# Minibinder variants against a SEC-C domain-containing protein

The target was a SEC-C domain-containing protein from Gammaproteobacteria.

Target sequence: MQYFDLPELSNNLLEKLGVEDLQKIPVHPEPSAKPLNCLNNVIAYIEKYGGSVQFGWIFSCLGNISIKMTAHAVVKMPDNSLVCVTPNEYRTGLLKFAPDSSVETLIKHNFLPTKFVPLISDQSLSEYIAIEVEQDKLRMENHGVVAQSDLNQFQMRASLLYPAILSLAKKYTGRNDQCYCGSGKKNKKCCG

Starting binder sequence: MILELTEEPLSLEEVRRILRRVDIRQRGRSVTPDGIAIFQLVLRDRRTGEPVRFPVATYAPMTAREIIRLFRRHPEVLQNFLNYAKQALLAARQ

All structures and binding outcomes described here were computed, and none was measured.

## The strand pairing and nearby helices

The first mutant carried V56Q in binder strand 3, where Val56 only grazed target Val145, Val146 and Gln148. Predicted affinity decreased sharply relative to the starting design, which remained the baseline (the best design so far). The mutant could not be placed reliably on the target. Valine favors strand structure, so it may have mattered more for local shape and nonpolar packing than its light contacts suggested.

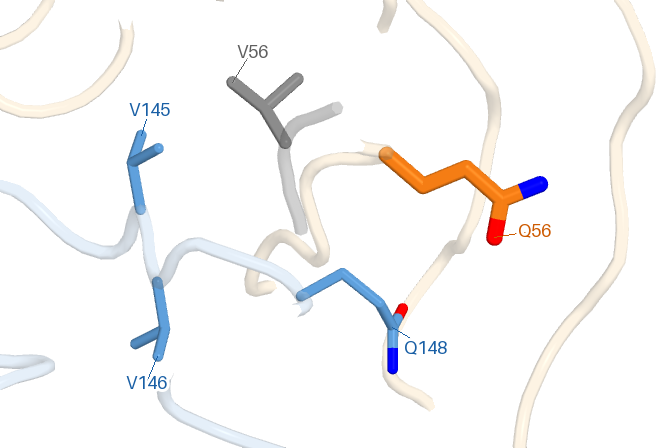
V56Q beside target Val145, Val146 and Gln148, with the old side chain in gray, the new one in orange and target residues in blue. Each close-up shows one of several predicted models, with close polar atoms joined by dashes; the text goes by what most predictions agree on, which may be fewer bonds.

Y59D replaced a binder loop tyrosine that hydrogen-bonded to target Gln135, lay against Arg139, Gly144 and Val146, and shared a backbone hydrogen bond with Gly144. The calculation disfavored the substitution. No dependable binding geometry emerged, plausibly because a short, charged aspartate could neither cover the same surface nor reach Gln135.

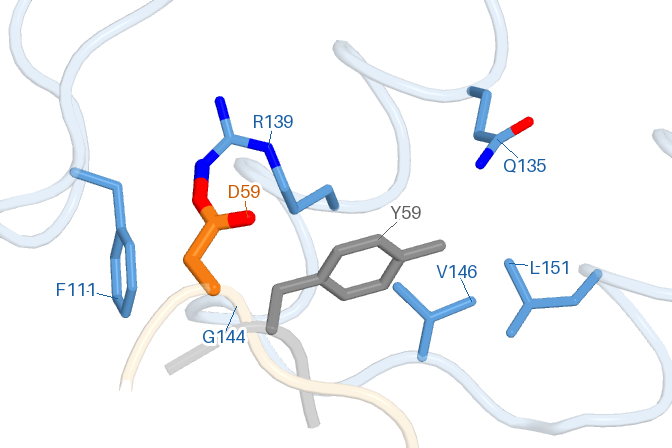
Y59D with surrounding target residues, including Gln135, Arg139, Gly144 and Val146.

V77I and N80H were made together in binder helix 3, where Val77 rested against target His143 and Asn80 brushed target Asn142. The pair was predicted to be neutral and was not kept. Ile77 contacted both of those target residues, and His80 hydrogen-bonded to target Asp150. Elsewhere, binder Pro61 met target Asn37, while binder Ile38 lost target Gln148. The added contacts brought no evident net advantage.

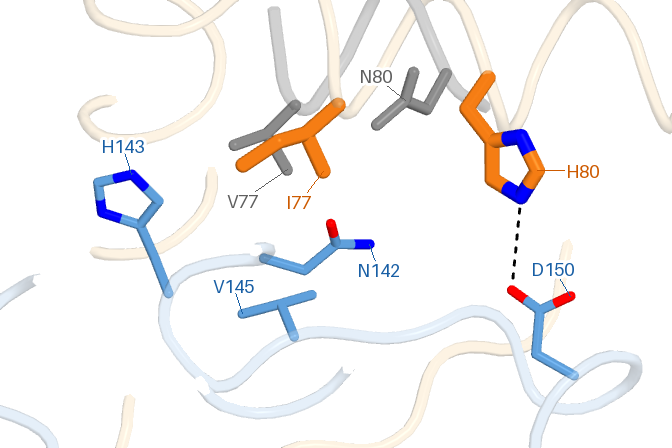
V77I and N80H near target Asn142, His143, Val145 and Asp150.

In binder strand 3, A57E changed an alanine whose backbone hydrogen-bonded to that of target Val146. It was predicted to be deleterious. The modelled complex was too uncertain to read contacts from, but a larger, charged side chain may have been hard to accommodate where the two backbones met.

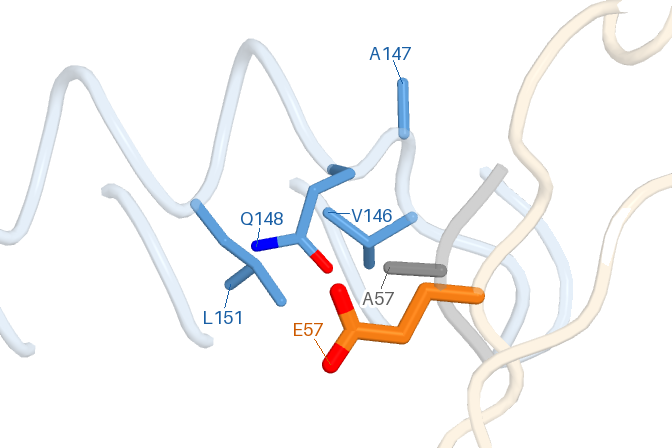
A57E alongside target Val146, Ala147, Gln148 and Leu151.

L70S altered binder helix 2, where Leu70 leaned on target His143 and Val145. Predicted affinity decreased, and the calculation found no convincing arrangement of the two chains. Serine was probably too short to reach the target from this helix.

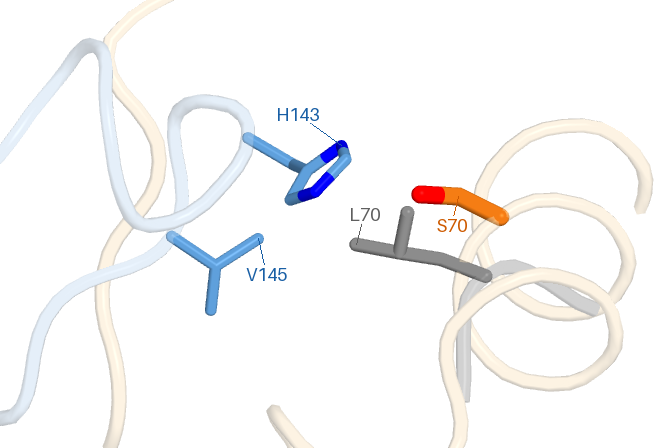
L70S opposite target His143 and Val145.

F81V exchanged a phenylalanine in binder helix 3 that contacted target Val145, Val146 and Ala147. The calculation strongly favored this mutant, which became the baseline. Val81 touched the same target residues, while binder Phe71 now reached target Val145 and binder Val77 reached target Asn142 and Val145. Removing the bulky ring may have let neighboring side chains settle closer to the target strand.

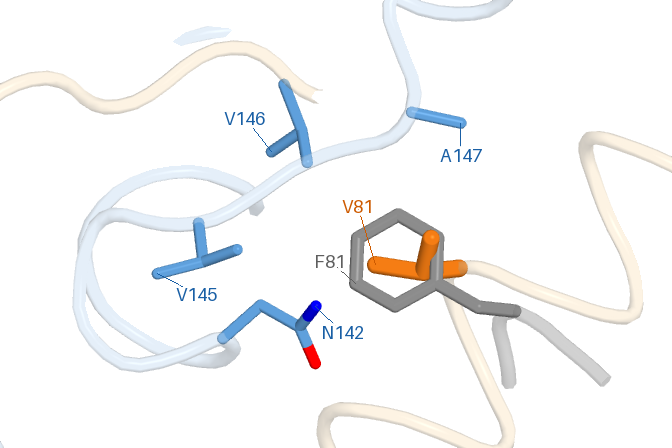
F81V with target Asn142, Val145, Val146 and Ala147.

P55G removed a proline from binder strand 3 that lay against target Gln148 and formed a backbone hydrogen bond with it. Predicted affinity increased, and the substitution joined F81V in the baseline. Gly55 kept the hydrogen bond but gave up the packing. The contacts did not explain the gain, although release from the proline ring may have allowed a more relaxed strand pairing.

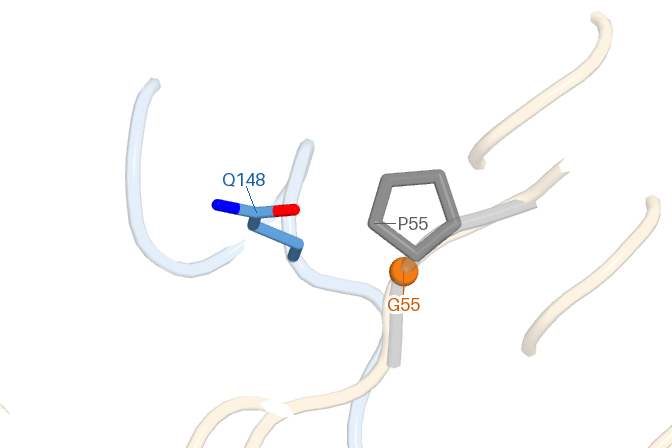
P55G next to target Gln148.

## The loop and the interface rim

One mutant combined Y59M and N80K. In the baseline, binder Tyr59 hydrogen-bonded to target Gln135 and covered Arg139, Gly144 and Val146, while binder Asn80 hydrogen-bonded to target Asn142. The combination was predicted to be deleterious.

Met59 kept the backbone bond to Gly144 and touched Gln135, Arg139 and Val146, but made no side-chain hydrogen bond, and Lys80 only skimmed Asn142. Binder Gln40 lost its hydrogen bond to target Gln148, and binder Asp34 met target Tyr3 while nearing the like-charged target Glu132. The lost hydrogen bonds were a plausible cause, but neither substitution could be blamed alone.

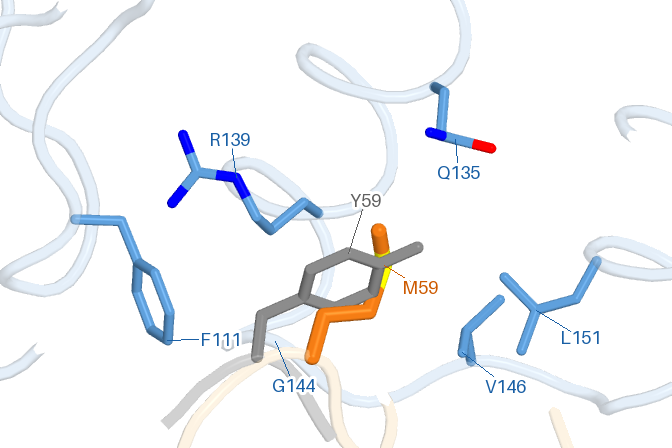
Y59M among target residues including Gln135, Arg139, Gly144 and Val146.

A88G removed a methyl group from binder helix 3, where Ala88 made glancing contact with target Ser149. The mutant was disfavored by the calculation. Gly88 had no consistent target partner, binder Thr58 gained contact with target Val145, and binder Val81 lost target Val146. Glycine tends to destabilize helices, which may have mattered more than these small shifts.

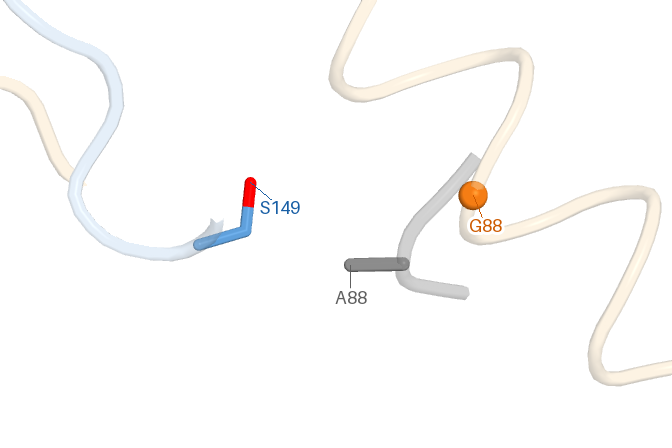
A88G near target Ser149.

P61S replaced a binder loop proline that lightly touched the target loop from Lys34 to Asn37. Predicted affinity was essentially unchanged, so proline stayed. Ser61 contacted target Lys34 and hydrogen-bonded to the backbone of target Pro35. Among other shifts, binder Thr58 gained a hydrogen bond to the backbone of target Gly144, while binder Tyr59 lost its packing there. Position 61 appeared to accept either residue.

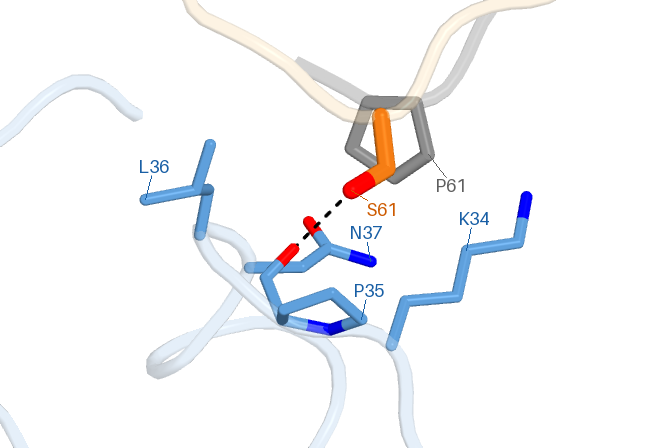
P61S beside target Lys34, Pro35, Leu36 and Asn37.

I36V shortened Ile36 in binder strand 2, which had no persistent target contact in the baseline. The substitution was predicted to be neutral and was not adopted. Val36 likewise made no lasting contact, and one branched, strand-favoring side chain presumably served as well as the other.

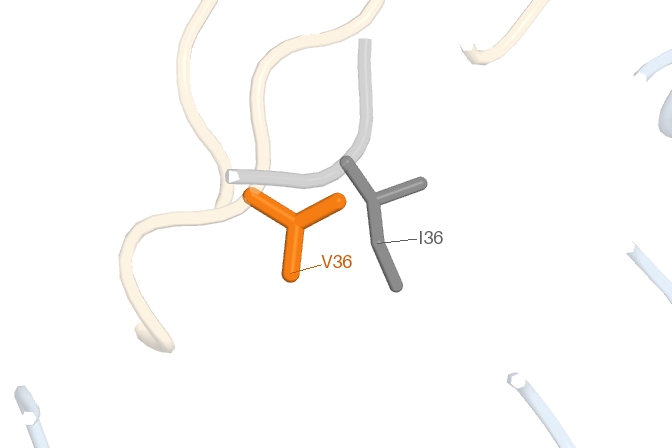
I36V with the old binder laid onto the new pose and no target residue close enough to draw.

## Along the target strand and its flanks

A57L and T58L changed adjacent residues of binder strand 3. Ala57 had paired with the backbone of target Val146, and Thr58 had grazed target Gly144 and Val145. A large decrease in predicted affinity followed.

The binder shifted on the target. Leu57 now paired with target Gln148, Leu58 touched target Val145 and Ala147, and binder Tyr59 paired with target Val146, suggesting that the strands had slipped by two residues. Binder Gln40 and Gly55 lost their hydrogen bonds to Gln148, and Tyr59 lost its bond to target Gln135. The added bulk may not have fitted the original alignment, though neither leucine was tested alone.

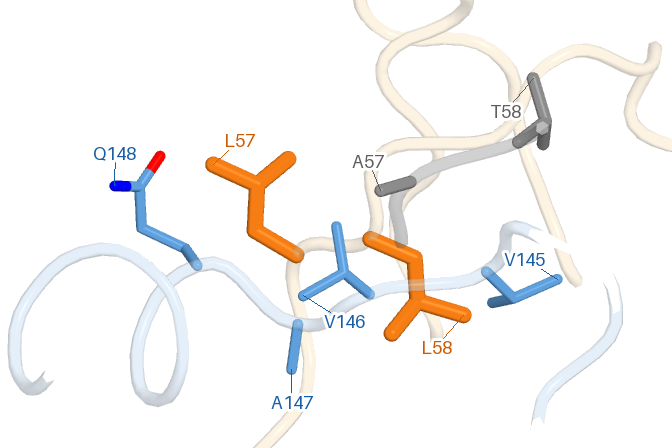
A57L and T58L along target Val145 to Gln148, with the old binder laid onto the new pose.

L70E put a charge into binder helix 2, where Leu70 contacted target His143 in this baseline. The calculation showed no clear preference, and leucine was retained. Glu70 hydrogen-bonded to His143. Other adjustments included binder Ile67 gaining contact with target Val145 as binder Val77 lost it. Set beside L70S, this suggested that reaching His143 mattered more than being nonpolar, although the two mutants had different baselines.

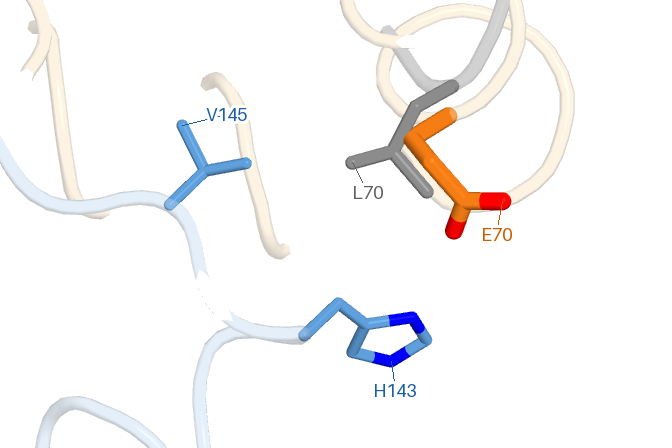
L70E opposite target His143 and Val145.

V56Q was also made in the baseline carrying F81V and P55G, where binder Val56 still brushed target Val145, Val146 and Gln148. It was again predicted to be strongly deleterious and gave no trustworthy complex. The same result in both backgrounds pointed to a local need, perhaps for a compact, nonpolar strand residue.

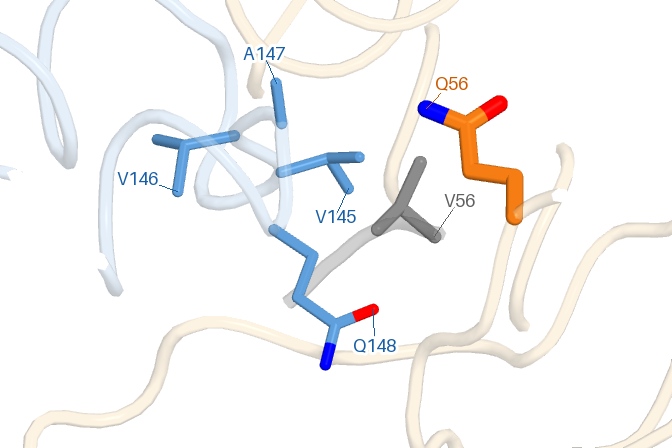
V56Q along target Val145 to Gln148, with the mutant laid onto the earlier design's pose.

T58V and Y84A paired substitutions in binder strand 3 and helix 3. Thr58 had lightly touched target Gly144 and Val145, and Tyr84 had rested on target Asp150. Together they were predicted to be beneficial, and both were kept. Val58 sat against target Val145 and the Ala84 backbone hydrogen-bonded to target Ser149, while binder Val81 lost target Val146. Exchanging threonine's hydroxyl for a methyl may have suited the nonpolar Val145, and removing the tyrosine ring may have let the helix approach Ser149. Their separate contributions remained unknown.

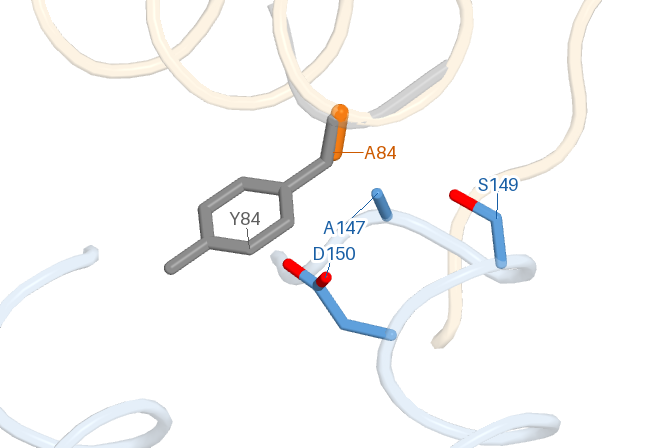
Y84A near target Ala147, Ser149 and Asp150.

## The interface as a whole

The best design overall carried P55G, T58V, F81V and Y84A. The calculation strongly favored it over the starting binder and modelled its interface with confidence.

Final binder sequence: MILELTEEPLSLEEVRRILRRVDIRQRGRSVTPDGIAIFQLVLRDRRTGEPVRFGVAVYAPMTAREIIRLFRRHPEVLQNVLNAAKQALLAARQ

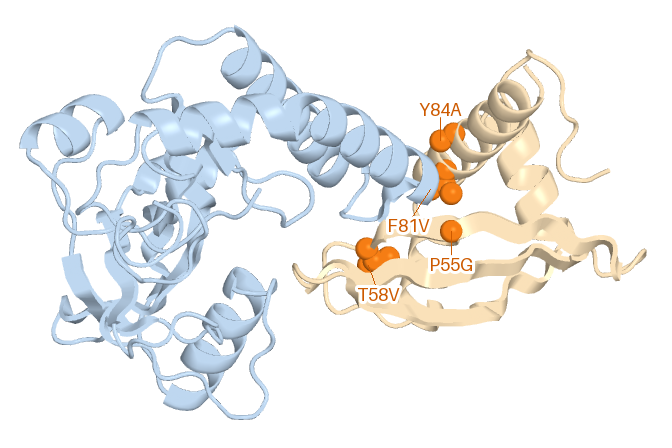
The final complex, with the target in pale blue, the binder in pale orange and side chains that differ from the start as orange spheres.

The predictions favored a binder whose backbone paired with the target's, through hydrogen bonds from binder Gly55, Ala57 and Tyr59 to target Gln148, Val146 and Gly144, respectively. Small residues suited binder positions 55 and 57, and valine suited 56. At 59, tyrosine offered both a broad ring against target Arg139 and a hydrogen bond to target Gln135.

Target Val145 was the center of a nonpolar cluster formed by binder Val56, Val58, Met62, Leu70, Phe71 and Val77. In binder helix 3, compact valine was much preferred to phenylalanine at 81, and alanine at 84 was favored in combination with Val58. Binder position 70 appeared to need enough length to reach target His143, which leucine and glutamate both supplied. Binder Gln40 and Asn80 added hydrogen bonds to target Gln148 and Asn142.

On the binder, the predictions argued against glutamine at 56, glutamate at 57, paired leucines at 57 and 58, aspartate at 59, methionine at 59 combined with lysine at 80, serine at 70 and glycine at 88.